The target was the addiction module antidote protein HigA, or a domain of it.

Target sequence: MSKRTEPIHPGEHLAEFLEEYGISQYRLAKDISVSARRINEIVRGQRAVTADTALRLGCYFDMSAQFWMNLQASYDLARAMQTPGWKRKSIRRRRDAGSPGDGPRSVVMT

Starting nanobody, numbered sequentially along the chain: EVQLVESGGGVVQPGGSLRLSCAASGFTVGKATVYWYRQAAGIERELIARIVGKDDTKYVDSVKGRFTISRDNSENTMYLQMNSLRAEDTGLYYCAKLNRNPQGYVSTLIWGQGTLVTVSS

The two are predicted to dock like this:
């Protein structure tokens, strides 16, 4: 299978915000009352942005926590689709599982 | 308007060196997250290097120790120094910038047009 574009972790956006505002990871962690390790691991792409972290970042940067949750969800899905052992072919579609046999007529899916 | 223009591609022998440039306009390269990607024929683009903040660089394993990403903020230009080139490094090389505002549910990049690198004996 051809190599796919590597997914972008939400931490890449966080790193750019920190650089643009001139805020260190330590200062961010202090200001939102989390450990510096949590911030560092997010920035390095080693830790997920949880809802708790998304709320704290949203408050701090005066933006929607949903921004962070959407980025995390997209990242998680992209990573899961690229994980070795992902087996789309082993999953029955609901239509095929409920169909009694060789009906050539199919419902148009939109 | 944000623009990225790559240059410096060409034909080089295995073991050779090449330096790619990415001239940026419409943003400050020293304050953005910027990347190098490459694309071999028949393959999706792959990330090879990024730089964020002052000196935070990251490389994929296949180029570590051979490629170096850097910036010259006075010229608003990013570079990729490529040493010990191999035939598998042949491809179209793109610079990219992280878009500040993702679209929908995904992060997006702003791309240059690419510069071709051919490693051939």
């Amino acid at each position: 299978m051809s190599k796919r574009t590597e997914p972008i972790h939400p931490g890449e956006h966080l790193a750019e915000f920190l650089e643009e505002y001139g805020i260190s990871q330590y200062r961010l962690a202090k200001d939102i009352s989390v450990s510096a390790r949590r911030i560092n691991e997010i920035v390095r792409g080693q830790r997920a942005v949880t809802a708790d972290t998304a709320l704290r970042l949203g408050c701090y940067f005066d933006m929607s926590a949903q921004f962070w949750m959407n980025l995390q969800a997209s990242y998680d899905l992209a990573r899961a689709m690229q994980t070795p052992g992902w087996k789309r072919k082993s999953i029955r579609r609901r239509r095929d599982a409920g169909s009694p046999g060789d009906g050539p007529r199919s419902v148009v899916m939109t | 308007e944000v623009q990225l223009v790559e240059s410096g591609g060409g034909v080089v022998q295995p073991g050779g060196s090449l330096r790619l440039s990415c001239a940026a306009s419409g943003f400050t390269v020293g304050k953005a997250t910027v990347y190098w990607y490459r694309q071999a024929a028949g393959i999706e683009r792959e990330l090879i290097a990024r730089i964020v903040g002052k000196d935070d660089t990251k490389y994929v394993d296949s180029v570590k120790g051979r490629f170096t990403i850097s910036r010259d903020n006075s010229e608003n230009t990013m570079y990729l120094q490529m040493n010990s080139l191999r035939a598998e490094d042949t491809g179209l090389y793109y610079c990219a910038k992280l878009n500040r505002n993702p679209q929908g549910y995904v992060s997006t990049l702003i791309w240059g047009q690419g510069t071709l690198v051919t490693v051939s004996s």

All structures and effects on binding described here were computed by modelling the complex, and none was measured.

## Candidate 1: positions 31, 98 and 100

The binder received K to N at position 31 in CDR1, with L to K at position 98 and R to Y at position 100 in CDR3. The starting design, which served as the reference, had no reliable placement on the target, so the old residues had no assignable contacts. Predicted affinity fell. The candidate could not be placed reliably either, leaving the decline unexplained.

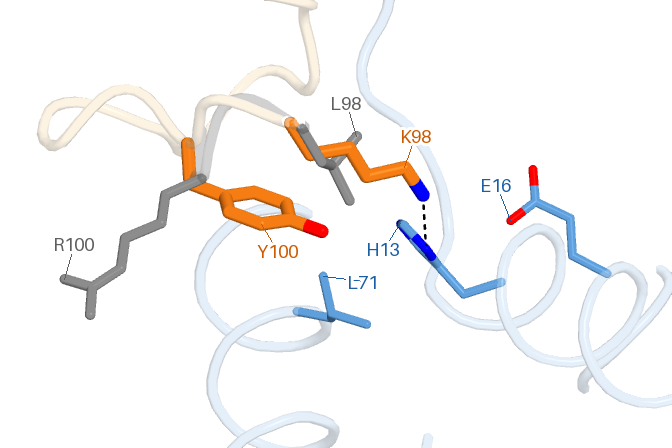
L to K at position 98 and R to Y at position 100 near target H13, E16 and L71, with the old binder overlaid on the new pose (old side chains gray, new orange, target blue). Only one of the repeated predictions is pictured each time, with dashes for its possible hydrogen bonds; some don't hold up in repeat predictions, and the text doesn't count them.

## Candidate 2: positions 50, 53 and 107

R to H at position 50 and G to A at position 53 altered CDR2, while S to T at position 107 altered CDR3. None of the old residues had a known partner. This candidate was inferior by the score, and its binding mode remained uncertain.

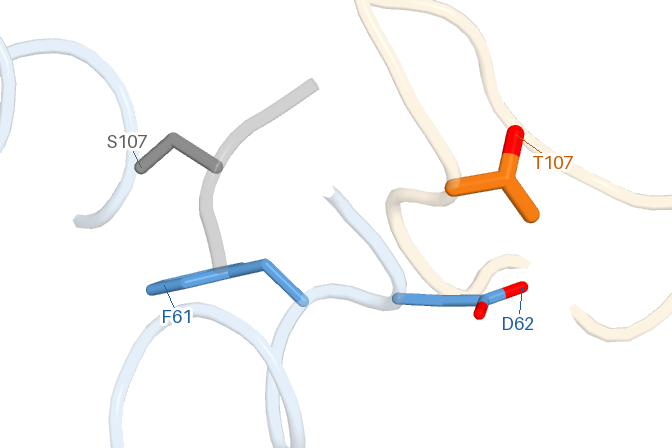
S to T at position 107 near target F61 and D62, with the old binder overlaid on the new pose.

## Candidate 3: positions 33, 50 and 58

T to Y at position 33 added a ring to CDR1, and R to G at position 50 and K to G at position 58 removed long basic side chains from CDR2, again at sites without established contacts. The predicted effect was negative. No dependable complex emerged to suggest why, and the starting design remained the reference.

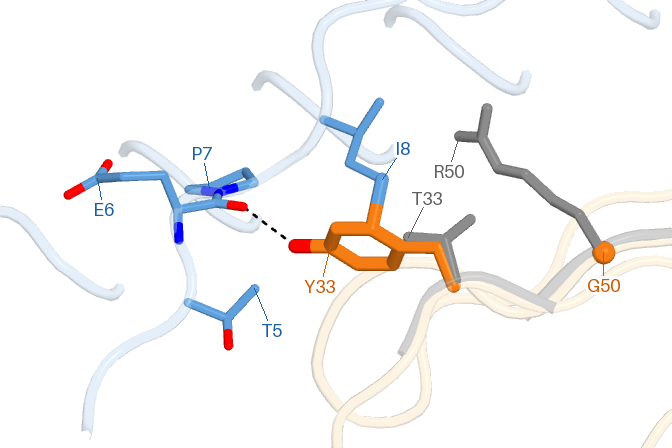
T to Y at position 33 and R to G at position 50 near target T5, E6, P7 and I8, with the old binder overlaid on the new pose.

## Candidate 4: positions 52, 56 and 105

The substitutions were V to I at position 52 and D to I at position 56 in CDR2, and Y to F at position 105 in CDR3. What the old residues touched was unknown. Predicted affinity rose sharply, and the candidate became the reference.

A defined complex appeared, with binder I52 against target E12, binder I56 against target R44, and binder F105 against target F67 and N70. Each substitution increased hydrophobicity, which plausibly suited the target's aromatic ring and the methylene stretches of its charged side chains. Their individual contributions could not be separated.

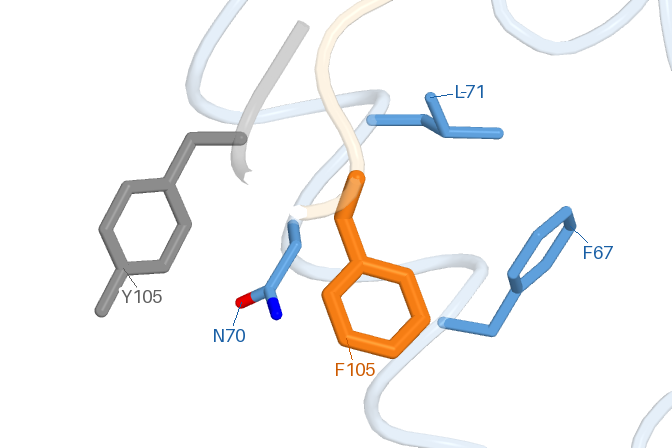
Y to F at position 105 beside target F67, N70 and L71.

## Candidate 5: positions 52 and 107

I to L at position 52 reshaped the side chain lying on target E12. S to A at position 107 replaced a residue that touched target I8 and hydrogen-bonded to target H13. The predicted effect was strongly negative. The binder lost its defined placement, perhaps because it could not absorb altered CDR2 packing and a missing CDR3 hydrogen bond at once.

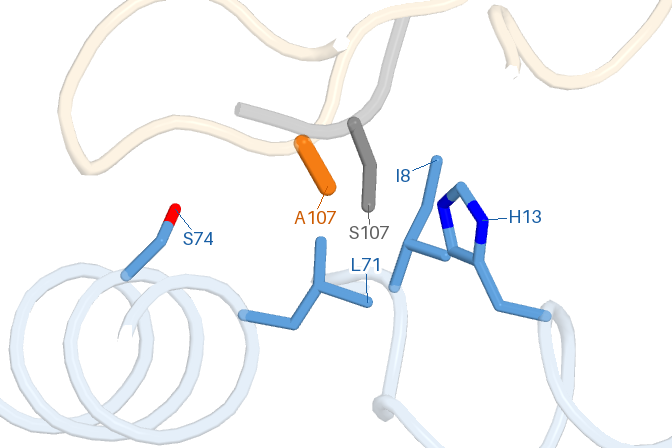
S to A at position 107 among target I8, H13, L71 and S74.

## Candidate 6: positions 52, 58 and 98

This candidate combined I to Y at position 52, K to H at position 58 and L to Y at position 98. The isoleucine had rested on target E12, the lysine had hydrogen-bonded to the backbone of target R44, and the leucine had contacted target I8, E12 and H13. Predicted affinity fell steeply.

Binder Y52 reached target E12, A15 and V43, hydrogen-bonding to the valine's backbone, but binder H58 had no stable partner and binder Y98 kept only target I8. The salt bridge from binder K97 to target E16 disappeared, as did the packing of binder I56 on target R44. The bulky rings may have displaced the surrounding interface.

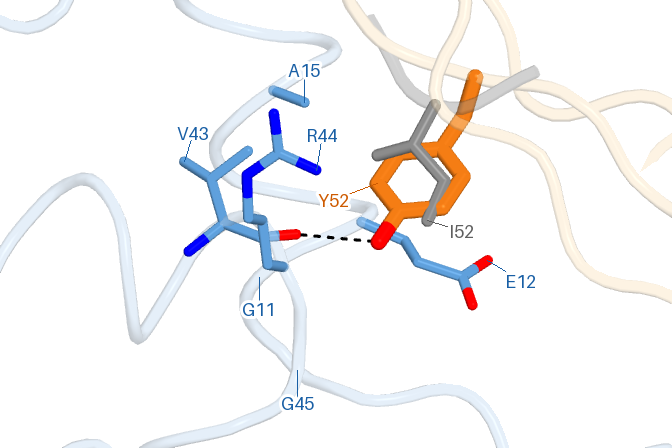
I to Y at position 52 with target G11, E12, A15, V43, R44 and G45.

## Candidate 7: positions 56, 99 and 104

I to D at position 56 came with N to D at position 99 and G to L at position 104. Binder I56 had leaned on target R44, binder N99 had grazed target H13, and the glycine had made no lasting contact. The candidate was far inferior by the score and could not be positioned with confidence. Although aspartate can pair with arginine, the result was consistent with nonpolar packing serving better beside target R44. The CDR3 substitutions could also have been responsible.

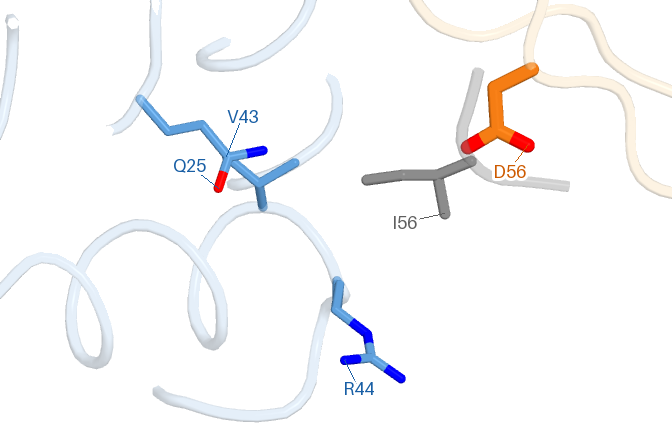
I to D at position 56 near target Q25, V43 and R44.

## Candidate 8: positions 56, 105 and 109

I to Y at position 56, F to M at position 105 and L to N at position 109 replaced residues that had covered target R44, target F67 and N70, and target I8, respectively. Predicted affinity fell.

The tyrosine still lay on target R44, but the methionine only brushed target L71 and the asparagine found no steady partner. Binder P102 also lost its packing against target H13 and L71. Reduced hydrophobic coverage by CDR3 seemed the likeliest cause.

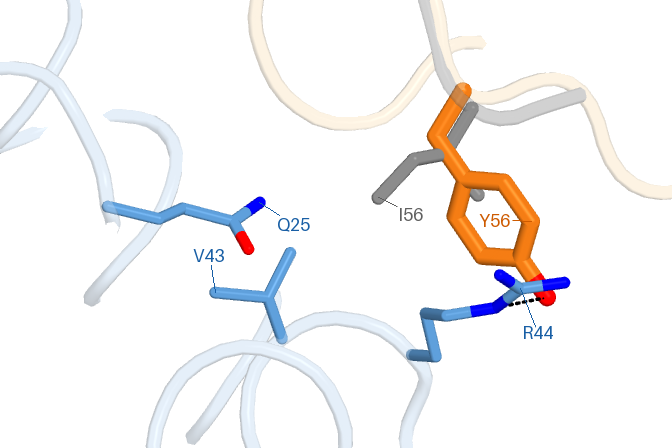
I to Y at position 56 near target Q25, V43 and R44.

## Candidate 9: positions 33 and 54

T to R at position 33 was paired with K to H at position 54. The threonine had hydrogen-bonded to the backbone of target E12, while the lysine had engaged target E19 through packing and its own backbone. Predicted affinity was essentially unchanged, and candidate 4 stayed the reference.

Binder R33 formed salt bridges with target E12 and E19 and a backbone hydrogen bond to target E16. However, binder H54 had no stable contact, and binder I52, I56 and K58 lost their holds on target E12 and R44. The new charge pairs apparently just offset the loosening of CDR2.

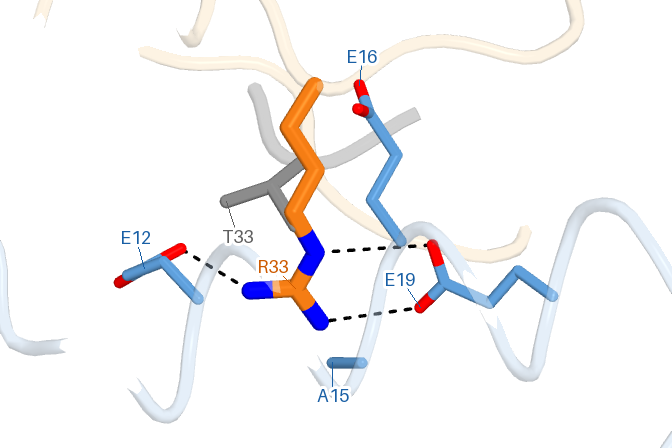
T to R at position 33 with target E12, A15, E16 and E19.

## Candidate 10: positions 102 and 107

CDR3 received P to F at position 102 and S to A at position 107. The proline had contacted target H13, F67 and L71, and the serine had touched target I8 and hydrogen-bonded to target H13. The predicted effect was positive, and both substitutions entered the reference.

Binder F102 settled against target F67, N70 and L71, whereas binder A107 only skimmed target L71 and S74. Elsewhere, binder Y35 gained contact with target I8. A larger nonpolar surface on this partly hydrophobic helix probably outweighed the lost hydrogen bond, although the phenylalanine was not tested alone.

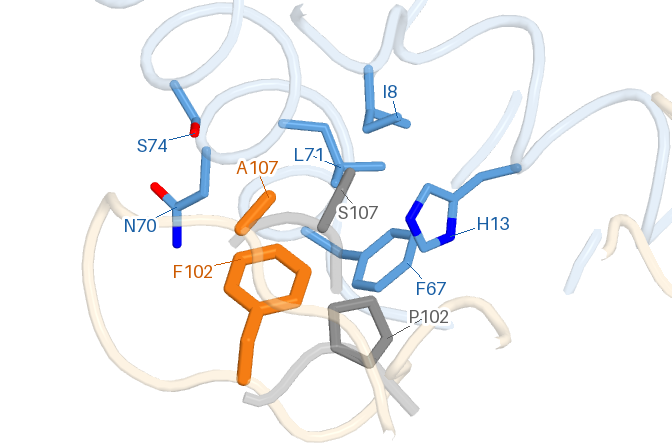
P to F at position 102 and S to A at position 107 with target I8, H13, F67, N70, L71 and S74.

## Candidate 11: positions 101 and 108

N to D at position 101 and T to G at position 108 changed CDR3 residues that had no persistent target contact. The predicted effect was about neutral, and neither was retained. The replacements also stayed clear of the target, which likely explained the tolerance.

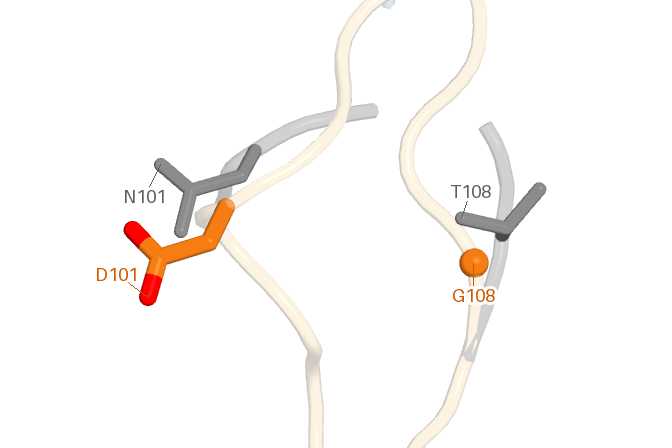
N to D at position 101 and T to G at position 108, with no target residue near enough to draw.

## Candidate 12: positions 33, 52 and 53

The substitutions were T to E at position 33, I to L at position 52 and G to A at position 53. The threonine had made backbone-mediated hydrogen bonds with target E12 and E16, the isoleucine had lain on target E12, and the glycine had lightly touched target A15 and E19. Predicted affinity fell sharply, and no reliable arrangement remained. Repulsion between the new carboxylate and the target's acidic helix was a plausible contributor, alongside altered CDR2 packing.

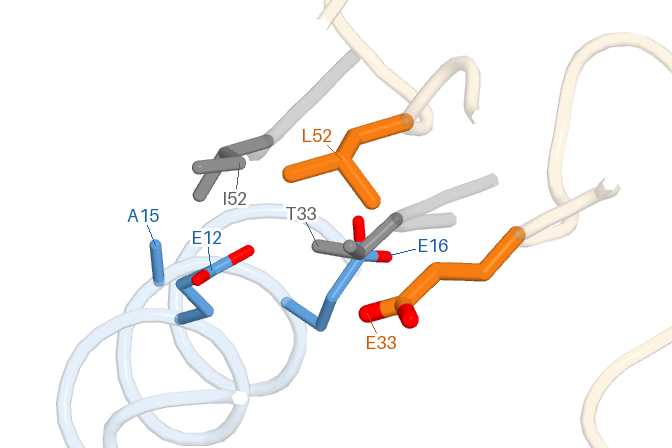
T to E at position 33 and I to L at position 52 beside target E12, A15 and E16.

## Candidate 13: positions 52, 102 and 107

I to L at position 52 accompanied F to P at position 102 and A to S at position 107. The isoleucine had contacted target E12, the phenylalanine target F67, N70 and L71, and the alanine, faintly, target L71 and S74. By the score, this candidate was inferior.

Binder L52 still lay on target E12, and the proline and serine resumed their earlier contacts, so losing the aromatic ring may have been the main cost. The sequence differed from candidate 5 only by serine at position 107, yet it had a defined complex. This suggested that the hydrogen bond to target H13 mattered in that background.

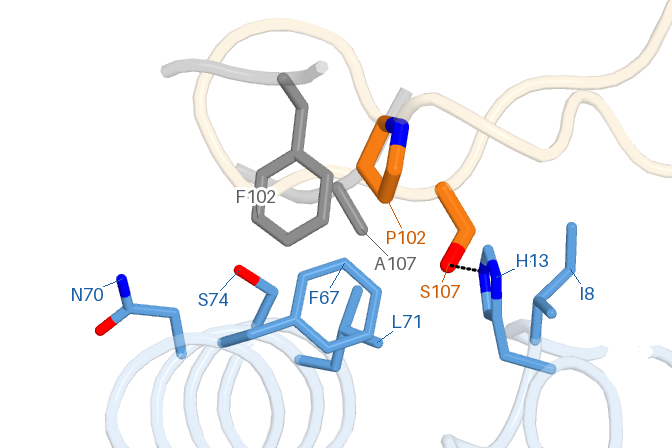
F to P at position 102 and A to S at position 107 with target I8, H13, F67, N70, L71 and S74.

## Candidate 14: positions 32, 99 and 106

A to S at position 32, N to Y at position 99 and V to T at position 106 were made together. The alanine had grazed target E16 and the asparagine target H13, while the valine had no stable partner. The candidate proved superior by the score and became the reference.

The new residues' contacts explained little: binder S32 brushed target E16, binder T106 brushed target F67, and binder Y99 touched nothing consistently. Binder R100, however, gained packing and a hydrogen bond with target H13, and binder L98 regained target I8. The benefit may therefore have come indirectly, through the conformation of CDR3.

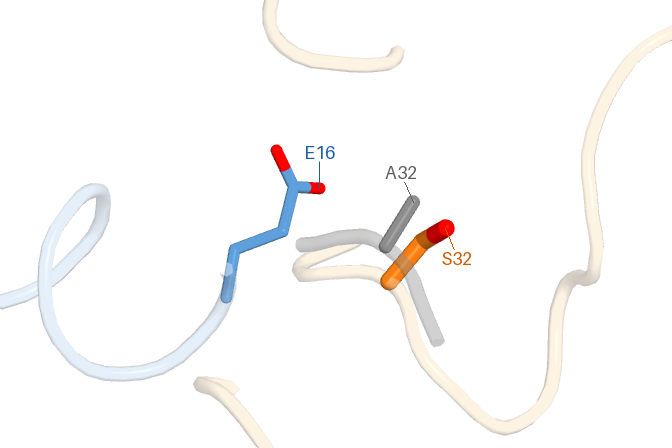
A to S at position 32 beside target E16.

## Candidate 15: positions 32 and 98

S to E at position 32 changed a residue at the edge of target E16, and L to F at position 98 enlarged one resting on target I8 and H13. The predicted effect was negative. The phenylalanine kept both partners, but the glutamate sat close to target E16 and E20, and binder K31, T33 and K54 lost contacts along that helix. Like-charge repulsion was the probable reason.

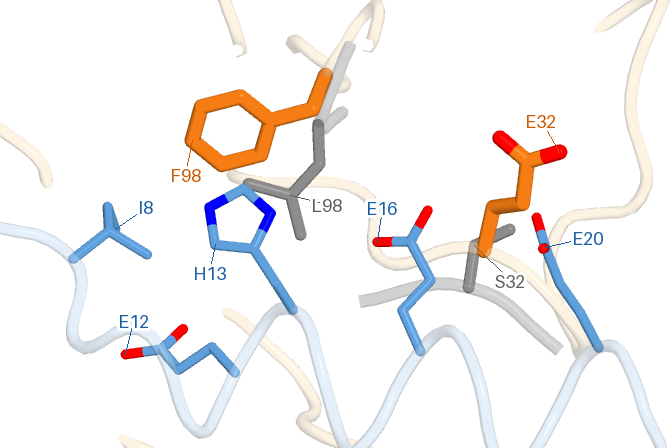
L to F at position 98 and S to E at position 32 with target I8, E12, H13, E16 and E20.

## Candidate 16: positions 31, 52 and 105

This candidate carried K to N at position 31, I to W at position 52 and F to L at position 105. The lysine had touched target E19 and the isoleucine target E12. The phenylalanine had covered target S64, Q66 and F67, with its backbone hydrogen-bonded to target N70. A large fall in predicted affinity followed, and the binding mode became uncertain. Crowding by tryptophan, loss of a positive charge near the acidic helix and loss of the CDR3 ring could each have contributed.

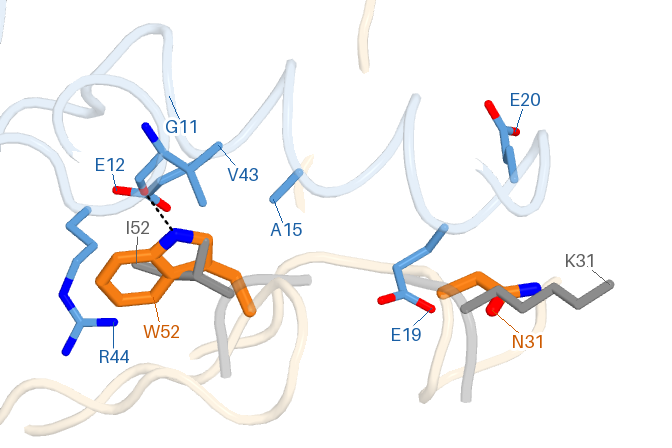
I to W at position 52 and K to N at position 31 with target G11, E12, A15, E19, E20, V43 and R44.

## Candidate 17: positions 52, 98 and 105

I to N at position 52, L to H at position 98 and F to S at position 105 introduced polar side chains. Their predecessors had packed against target E12, target I8 and H13, and target S64, Q66 and F67, respectively. The predicted effect was strongly negative. No trustworthy complex was obtained, presumably because nonpolar packing had been removed from several parts of the interface together.

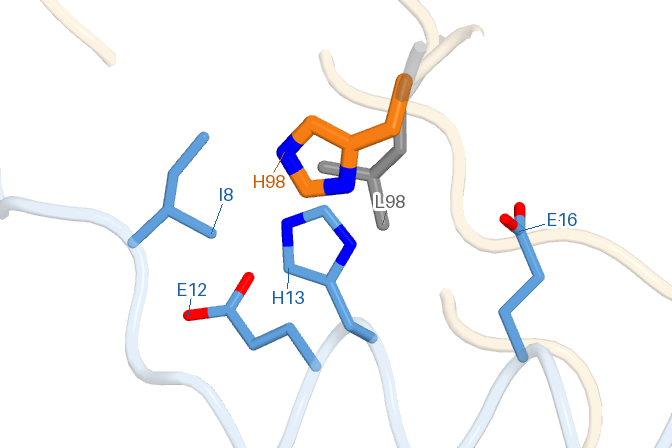
L to H at position 98 near target I8, E12, H13 and E16, with the candidate overlaid on the reference pose.

## Candidate 18: positions 32, 99 and 102

S to A at position 32, Y to N at position 99 and F to P at position 102 restored starting residues. The serine had skimmed target E16, the tyrosine had lacked a steady partner, and the phenylalanine had nestled against target F17, M63 and F67. Predicted affinity fell.

The alanine and asparagine changed little locally, but the proline scarcely reached target F67, and binder R100 lost its hold on target H13. Leaving the hydrophobic cluster uncovered probably accounted for part of the decline.

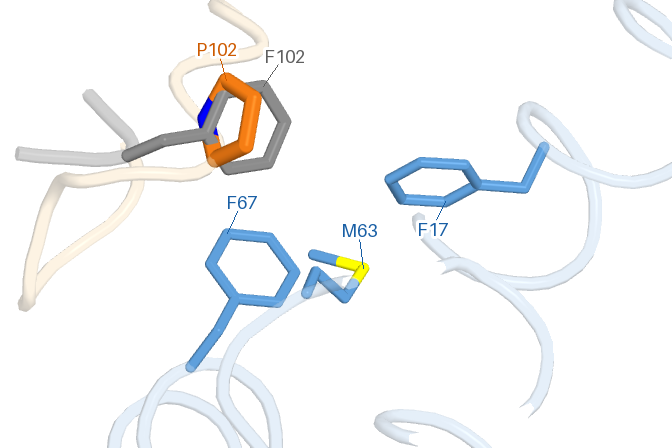
F to P at position 102 with target F17, M63 and F67.

## What the predictions favored

Candidate 14 was the best design overall, far superior to the start by the score and with a confidently predicted interface. It combined the substitutions of candidates 4, 10 and 14.

Final sequence: EVQLVESGGGVVQPGGSLRLSCAASGFTVGKSTVYWYRQAAGIERELIARIIGKDITKYVDSVKGRFTISRDNSENTMYLQMNSLRAEDTGLYYCAKLYRNFQGFTATLIWGQGTLVTVSS

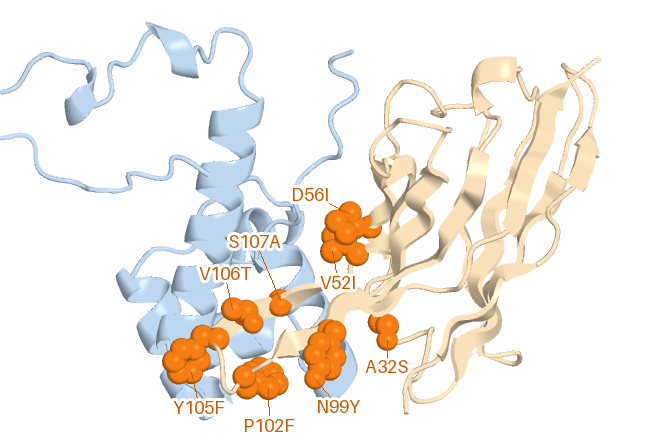
The final complex, with the target pale blue, the binder pale orange and side chains that differ from the start as orange spheres.

The predictions favored basic and hydrogen-bonding residues opposite HigA's acidic helix. Salt bridges joined binder R50 to target E12, binder K97 to target E16, and binder R100 to target E16 and E20, supported by hydrogen bonds from binder T33 and Y35.

Around these, they favored nonpolar packing: phenylalanines at binder positions 102 and 105 beside target F67, leucines at 98 and 109 on target I8, and isoleucines at 52 and 56 against target E12 and R44. Because substitutions came in groups, these individual preferences remained inferences.

The predictions argued against acidic residues at binder positions 32, 33 and 56, bulky rings or polar groups at 52 and 98, and giving up either phenylalanine. New hydrogen bonds and salt bridges brought no predicted gain when established contacts were lost along the way.